User: How can a small helical protein grip a site where greasy side chains lie among charges and exposed backbone groups? The target is a response regulatory domain-containing protein.

Target: MFKKVLIAEDLDSISNAVEQALIALSITEIDHARYCDDALLKIKKALQDKVPYDLLISDLSFKTDHRENKLTCGDELIEAVKKIQPNIKTIVFSIEDKSYRIKSLFNNLGINAYVSKGRNSIPQLQKAIQSIYSTDEKVLSAELSHALRDNSLLEIESYDITLLKLLSKGYILDEISSELKNSGIIPNGSSSIEKRINKLKIYFKANNNVHLIAISKDLGLV

Starting minibinder: MPEQDLRNAAEAERALEEARRNGSTRAAAYAIRLGMEIAKRATPEEREIAHIIIINAYRGSLLIRSDPEGSREVFALALRKVRKLRRMN

Predicted structure:
């Protein structure tokens, strides 16, 4: 079983419920972080002390505080954590989200499980923890697995149309990132946006961004 | 949805069925044009569905020679979306 777990969650009631679920699994070292920047610092400290966390349980949405945060969402936290500790097991414990975002978390950030918050979420979280400890299998909650099945083949949705529209306006990656952040659209990191644009070029057989925009205009998407 | 676009959706379904069954780029192109007509007058929700139909018809047409099984799967996605659009009306 996992020995040292970090819970990155800004709501104390949820963080306490997750902790109780971990205690029921005989996990002895459980730490909490309410902000993404603090979670990353704890992971760095644990690595430096040679007692790394073996599991990260993270929300996707975090409230900002009065200080300037470098990391503003769970996607950015997981990306930063994976850069310094690539083999850490990760569970996203968050509200239900759009299928392309959940798929991006698995495919691009390498999360091990996604469990949606809901009335049966604690038993599902415990089951996911047990499953990803014993195997390298990816775990979705049953409700999300059913909802994602119909959209799994393409990954092209409203998010992708938004990217195409911003590209057609002449925005560079940093400007696209800023626009998505201002609109509350996630993922909004420049690395995630670049990876998605490259995937769109593959899907459309576009040679470059100019060709991708031309195809998008010919199809009436932009 | 206007009566013209109900007819356009029915015709797009038939064109996508032909594109999937026969690997027809002409039928896929026709479905794309019909999807574009629907999108002009669609509500925001219907327009999003129409755009997904267009993208899948386009992607399916690109795969006809290089990945025929993938092409049929992508056209099947477009078919499910046009059928959803028709059920909403």
């Amino acid at each position: 079983m996992f020995k040292k777990v970090l819970i990155a969650e800004d709501l104390d009631s949820i963080s306490n419920a997750v902790e109780q679920a971990l205690i029921a699994l005989s996990i002895t070292e459980i730490d909490h972080a309410r902000y993404c920047d603090d979670a990353l610092l704890k992971i760095k400290k644990a690595l430096q002390d040679k007692v790394p966390y073996d599991l990260l349980i993270s929300d996707l949405s975090f409230k900002t505080d009065h200080r300037e945060n470098k990391l503003t969402c769970g996607d950015e936290l997981i990306e930063a954590v994976k850069k310094i500790q690539p083999n850490i097991k990760t569970i996203v414990f968050s509200i239900e989200d759009k299928s392309y975002r959940i798929k991006s978390l698995f495919n691009n950030l390498g999360i091990n499980a996604y469990v949606s918050k809901g009335r049966n979420s604690i038993p599902q979280l415990q089951k996911a923890i047990q499953s990803i400890y014993s195997t390298d299998e990816k775990v979705l909650s049953a409700e999300l697995s059913h909802a994602l099945r119909d959209n799994s083949l393409l990954e092209i949705e409203s998010y992708d149309i938004t990217l195409l529209k911003l590209l057609s306006k002449g925005y560079i990656l940093d400007e696209i990132s800023s626009e998505l952040k201002n609109s509350g659209i996630i993922p909004n990191g420049s690395s995630s946006i670049e990876k998605r644009i490259n995937k769109l070029k593959i899907y459309f057989k576009a040679n470059n961004n100019v060709h991708l925009i031309a195809i998008s205009k010919d199809l009436g998407l932009v | 949805m206007p009566e013209q676009d109900l007819r356009n959706a029915a015709e797009a379904e038939r064109a996508l069925e032909e594109a999937r069954r026969n690997g027809s780029t002409r039928a896929a192109a026709y479905a794309i044009r019909l999807g574009m007509e629907i999108a002009k007058r669609a509500t925001p929700e219907e327009r999003e569905i129409a755009h997904i139909i267009i993208i899948n018809a386009y992607r399916g047409s690109l795969l006809i020679r290089s990945d025929p099984e993938g092409s049929r799967e992508v056209f099947a996605l477009a078919l499910r979306k046009v059928r959803k659009l028709r059920r909403m009306n």

Advisor: All structures and outcomes here are computed, not measured. The binder's third helix lies against target Ile156, Tyr203, Phe204, Leu219 and Leu221, while its fourth meets Leu153 and Leu154. The binder has 89 residues, so higher numbers always belong to the target. Each round mutates the baseline, the best design so far.

User: Does tyrosine 58 to phenylalanine, with leucine 62 to histidine, outperform the baseline?

Advisor: No, it is predicted to underperform. Tyr58 rests against target Phe204, Ile215 and Leu219, and Leu62 against Phe204 and Lys205. The variant cannot be placed reliably, so either the lost hydroxyl or the more polar histidine could be responsible.

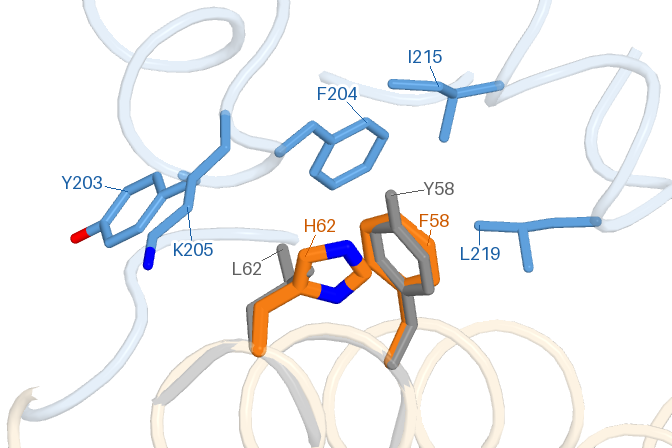
Tyrosine 58 to phenylalanine and leucine 62 to histidine, overlaid on the earlier pose near Phe204 and Lys205, with old side chains gray, new ones orange and target residues blue. Only one of the repeated predictions is pictured each time, with dashes for its possible hydrogen bonds; only those that persist from model to model count as bonds in the text.

User: What do isoleucine 52 to tryptophan and leucine 62 to aspartate do to affinity?

Advisor: They lower predicted affinity, leaving the pose uncertain. Ile52 only grazes target Ile156. Tryptophan may be too bulky there, or aspartate's charge may suit Phe204 poorly.

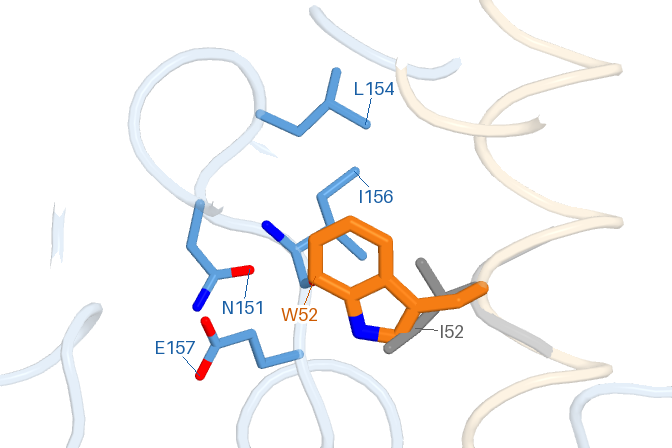
Isoleucine 52 to tryptophan, overlaid near target Ile156 and Glu157.

User: Should isoleucine 55 to glutamate, tyrosine 58 to methionine and arginine 59 to tryptophan keep, gain or lose binding?

Advisor: They are expected to lose binding, and no dependable pose emerges. Glutamate puts charge where Ile55 meets target Ile156, Phe204 and Leu221. Tyr58's ring and Arg59's hydrogen bond to the Tyr203 backbone also go, so any could matter.

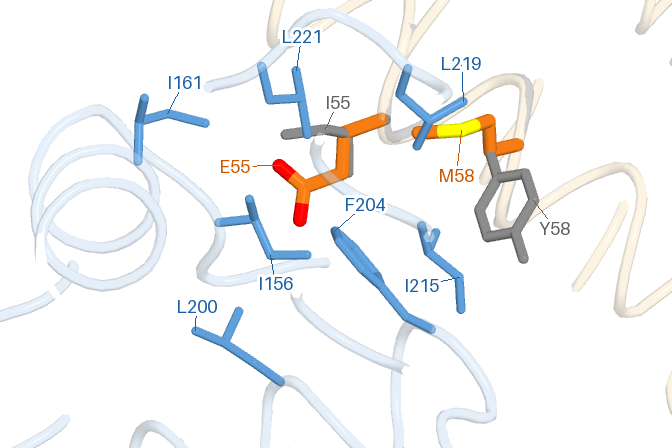
Isoleucine 55 to glutamate and tyrosine 58 to methionine, overlaid near target Phe204 and Leu221.

User: Do alanine 9 to leucine, isoleucine 55 to methionine and glycine 70 to leucine strengthen or weaken the complex?

Advisor: They greatly strengthen the modelled complex, which becomes the baseline. Flexible Met55 keeps isoleucine's partners and also reaches target Leu164. Neither leucine makes steady target contact, though replacing glycine may stabilize the fourth helix. The pose moves too, and no single mutation can be credited.

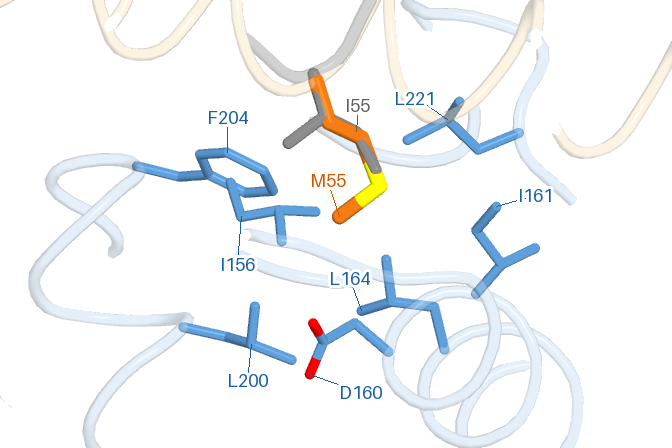
Isoleucine 55 to methionine, overlaid near target Leu164 and Phe204.

User: Does isoleucine 52 to phenylalanine outperform this baseline?

Advisor: No, it underperforms in the prediction. Both residues touch target Glu157, so the contacts leave the loss unexplained.

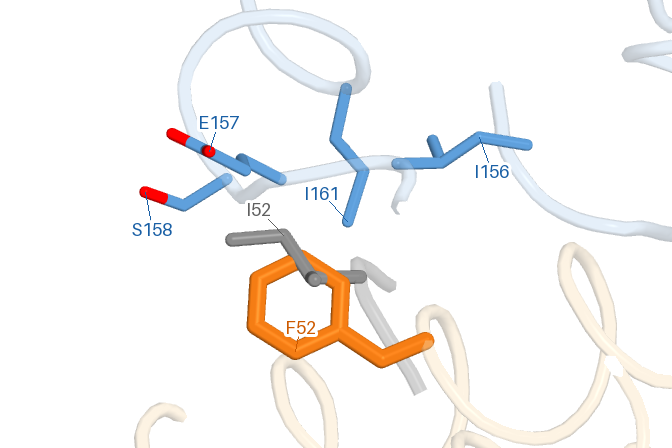
Isoleucine 52 to phenylalanine beside target Glu157.

User: How do glutamate 17 to arginine, methionine 55 to phenylalanine and glutamate 73 to glycine affect affinity?

Advisor: Computed affinity falls sharply. Phe55 trades target Leu164 for Ile161 and Leu200, and its rigid ring may fit less comfortably. Gly73 loses a faint contact with Tyr100 and could loosen its helix. Position 17 has no steady target partner either way.

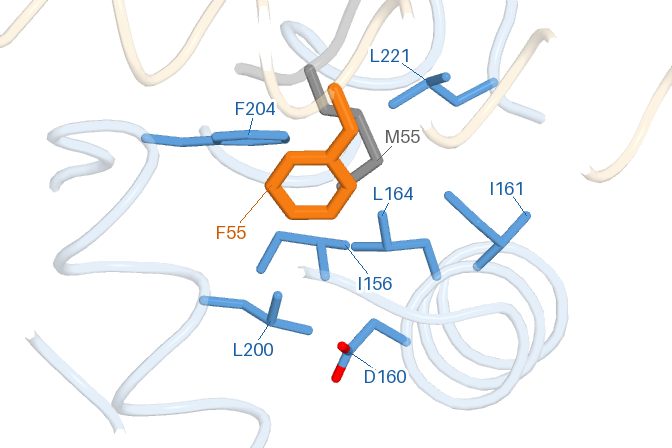
Methionine 55 to phenylalanine among target Ile161, Leu164 and Leu200.

User: Is asparagine 56 to tyrosine likely to keep, gain or lose binding?

Advisor: A gain is predicted, and the mutation is carried forward. Asn56 merely brushes target Ile156, whereas Tyr56 lies against Glu155 and Ile156 and hydrogen-bonds to the latter's backbone. A ring with a polar tip seems suited to this mixed surface. Binder Arg59 also picks up a bond to the Tyr203 backbone.

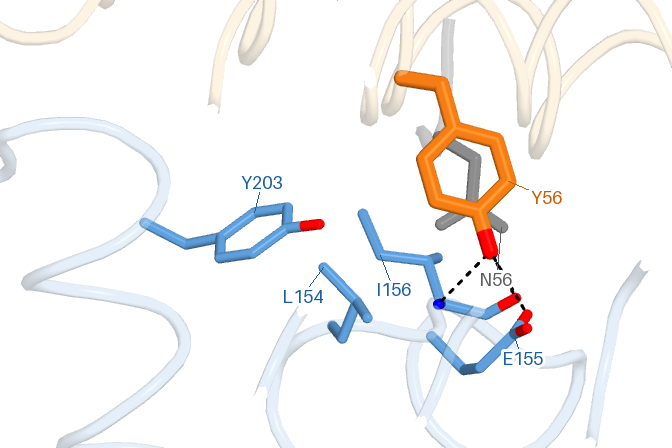
Asparagine 56 to tyrosine beside target Glu155 and Ile156.

User: Do arginine 59 to serine and glutamate 69 to lysine strengthen or weaken the complex?

Advisor: They weaken the predicted complex greatly. Arg59 bonds to the backbones of target Ile202 and Tyr203, which serine is probably too short to do. Lys69 loses a marginal contact with Tyr100. The binder also moves, separating Met55 from Leu164 and Tyr56 from Glu155.

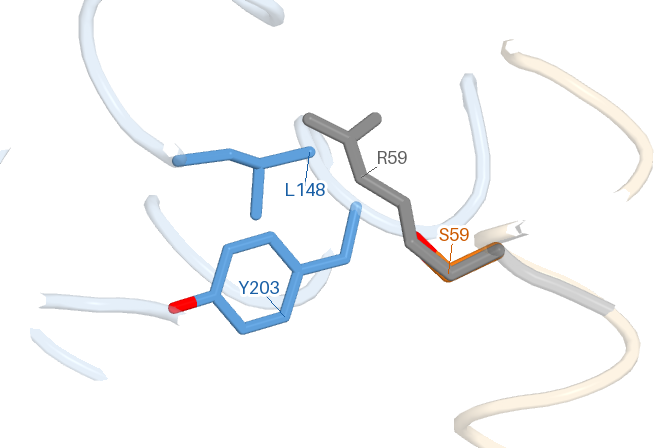
Arginine 59 to serine, overlaid near target Tyr203.

User: Does glutamate 48 to aspartate beat the baseline?

Advisor: No, their predicted binding is alike, so the baseline stays. The shorter acid swaps packing against target Ser158 for a hydrogen bond to it, apparently an even trade.

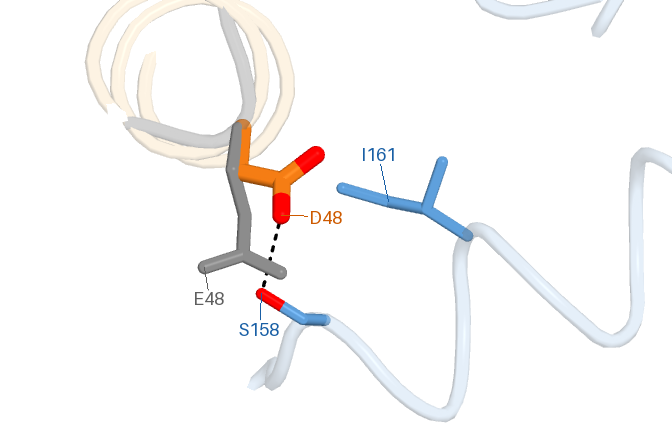
Glutamate 48 to aspartate, overlaid near target Ser158.

User: What do arginine 33 to glutamate and methionine 55 to isoleucine do to affinity?

Advisor: They raise predicted affinity, and both enter the baseline. Ile55 gives up target Leu164 for Tyr203 while retaining Ile156, Phe204 and Leu221. As the pose adjusts, binder His51 leaves Ile161 and Ile52 leaves Glu157. Branched isoleucine may fit this arrangement better, but the charge reversal at 33 could contribute despite making no steady contact.

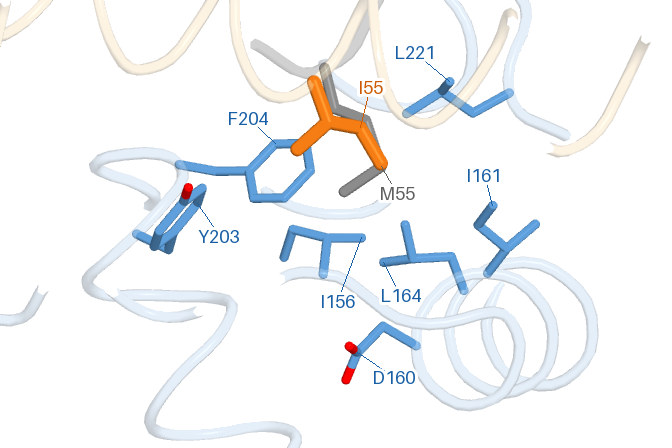
Methionine 55 to isoleucine among target Ile156, Tyr203 and Phe204.

User: Should methionine 36 to arginine, leucine 70 to glycine and leucine 77 to lysine keep, gain or lose binding?

Advisor: They are expected to keep it, and are not adopted. Arg36 bonds to the target's Asp218 backbone. Lys77 bonds to the Leu154 backbone and forms a salt bridge with Glu155, which also gains a bond from Tyr56. However, both leucines' packing against Leu153 disappears, as does His51's bond to the Gly220 backbone, plausibly cancelling the gains.

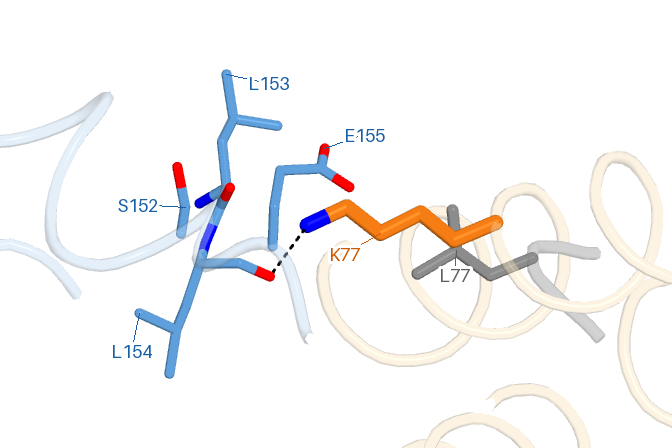
Leucine 77 to lysine beside target Leu153, Leu154 and Glu155.

User: Do isoleucine 55 to tyrosine, tyrosine 56 to lysine and leucine 70 to glutamine strengthen or weaken the complex?

Advisor: The modelled complex is much weaker. Tyr55 hydrogen-bonds to target Glu155 and the Ile156 backbone, Lys56 pairs with Glu155, and Gln70 bonds to Ser152. Yet the binder shifts: positions 54 and 55 leave Leu221, 52 and 56 leave Ile156, and 48 leaves Ser158. The polar links apparently cannot repay that packing.

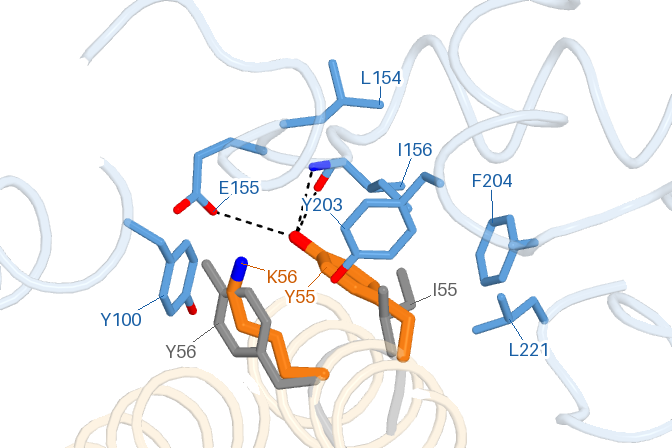
Isoleucine 55 to tyrosine and tyrosine 56 to lysine, overlaid near target Glu155 and Ile156.

User: Does isoleucine 54 to arginine outperform the baseline?

Advisor: No, it is predicted to bind far more weakly. Ile54 nestles against target Leu219 and Leu221. Arginine instead bonds to the Leu219 and Gly220 backbones, while binder His51 loses its Gly220 bond. Replacing hydrophobic packing with charge probably costs more than the new contacts, here and elsewhere, return.

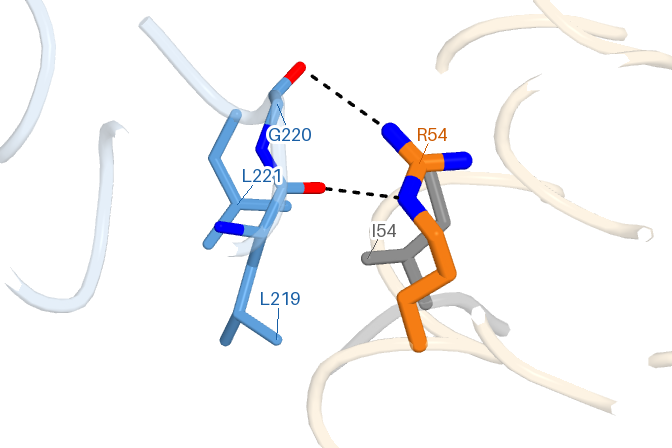
Isoleucine 54 to arginine beside target Leu219, Gly220 and Leu221.

User: What does isoleucine 49 to valine do to affinity?

Advisor: Nothing meaningful; computed affinity holds steady and Ile49 stays. Neither residue consistently touches the target, which may explain the tolerance.

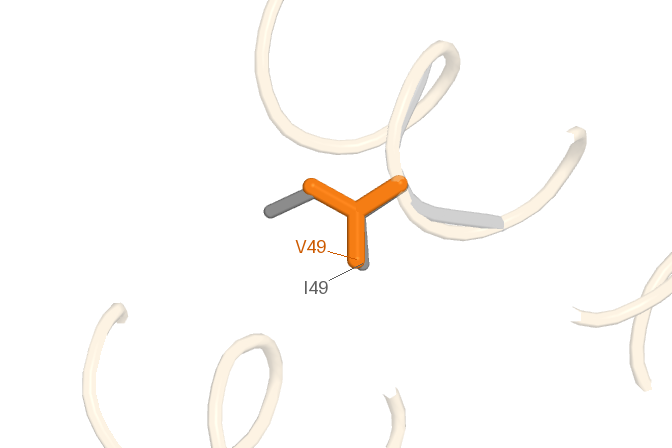
Isoleucine 49 to valine, overlaid, with no target residue close enough to draw.

User: Would isoleucine 55 to glutamine with leucine 63 to methionine keep, gain or lose binding?

Advisor: A large loss is expected, with no trustworthy pose. Leu63 has no steady target partner, so suspicion falls on putting a polar amide among Ile55's hydrophobic neighbours, though that mutation is not isolated.

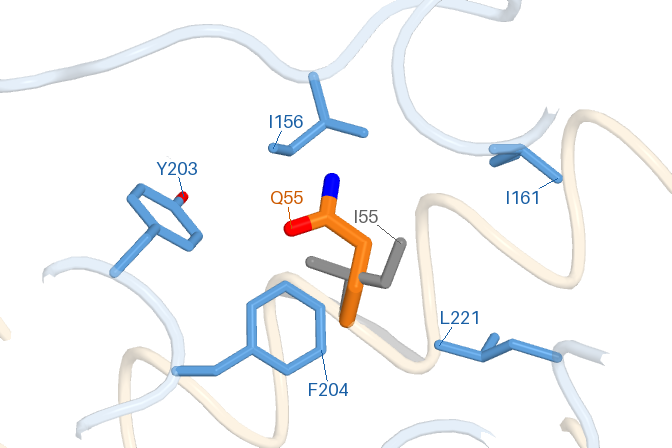
Isoleucine 55 to glutamine, overlaid near target Ile156, Phe204 and Leu221.

User: Do arginine 59 to leucine and glutamate 73 to leucine strengthen or weaken the complex?

Advisor: They weaken it in the prediction. Leu59 still touches target Tyr203 but cannot make arginine's hydrogen bonds, a plausible cause. Leu73 loses a glancing contact with Leu153. The binder repositions, parting Ile55 from Tyr203 while picking up Lys98, Phe106 and Asn108 elsewhere.

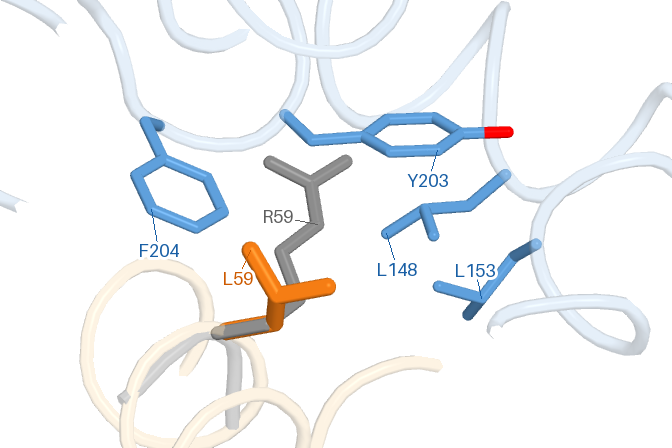
Arginine 59 to leucine, overlaid near target Tyr203 and Phe204.

User: Does isoleucine 54 to leucine, with arginine 59 to asparagine, outperform the baseline?

Advisor: No, predicted binding is weaker. Leu54 leaves target Leu221 and scarcely reaches Leu219, while Asn59 keeps the Tyr203 backbone bond but loses Ile202. Other contacts are exchanged as the pose moves, suggesting that shape and reach matter alongside polarity.

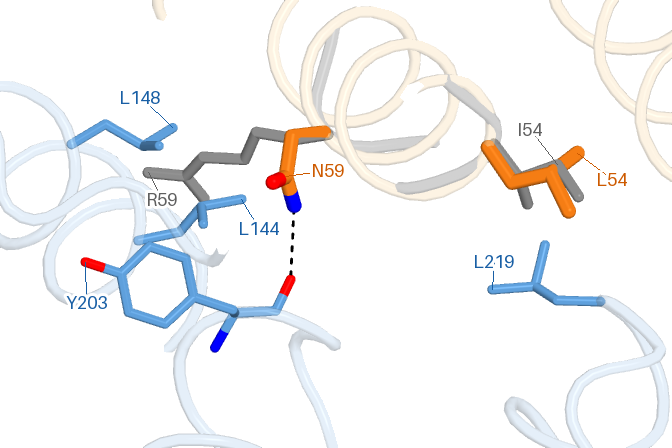
Isoleucine 54 to leucine and arginine 59 to asparagine, overlaid near target Tyr203 and Leu219.

User: Which design is best overall?

Advisor: The baseline carrying alanine 9 to leucine, arginine 33 to glutamate, asparagine 56 to tyrosine and glycine 70 to leucine. It is predicted to bind far better than the start, with a confidently modelled interface.

Final sequence: MPEQDLRNLAEAERALEEARRNGSTRAAAYAIELGMEIAKRATPEEREIAHIIIIYAYRGSLLIRSDPELSREVFALALRKVRKLRRMN

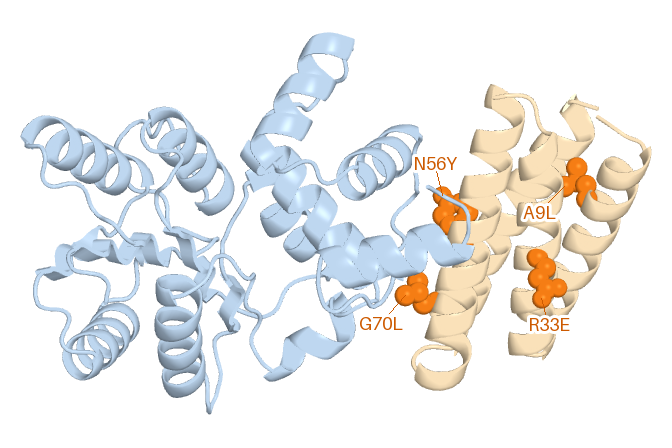
The final complex, with target pale blue, binder pale orange and side chains differing from the start as orange spheres.

User: What does this target want from a binder?

Advisor: The predictions favor a hydrophobic centre on the binder's third helix: Ile54 against target Leu219 and Leu221, and isoleucine, or possibly methionine, at 55 against Ile156, Phe204 and Leu221. Binder Met36, Tyr58 and Leu62 extend that surface, while Leu70 and Leu77 cover target Leu153.

Around it, they favor side chains that both pack and hydrogen-bond to the target backbone. Tyr56 has the clearest support, with Arg59 and His51 playing similar roles. Positions 48 and 49 tolerate conservative trimming.

They disfavor arginine at 54 and aromatic bulk at 52. Judging only from combined mutations, also avoid polar or aromatic residues at 55, polar ones at 62, and replacing Arg59. Extra hydrogen bonds bring no predicted benefit here when hydrophobic packing is the price.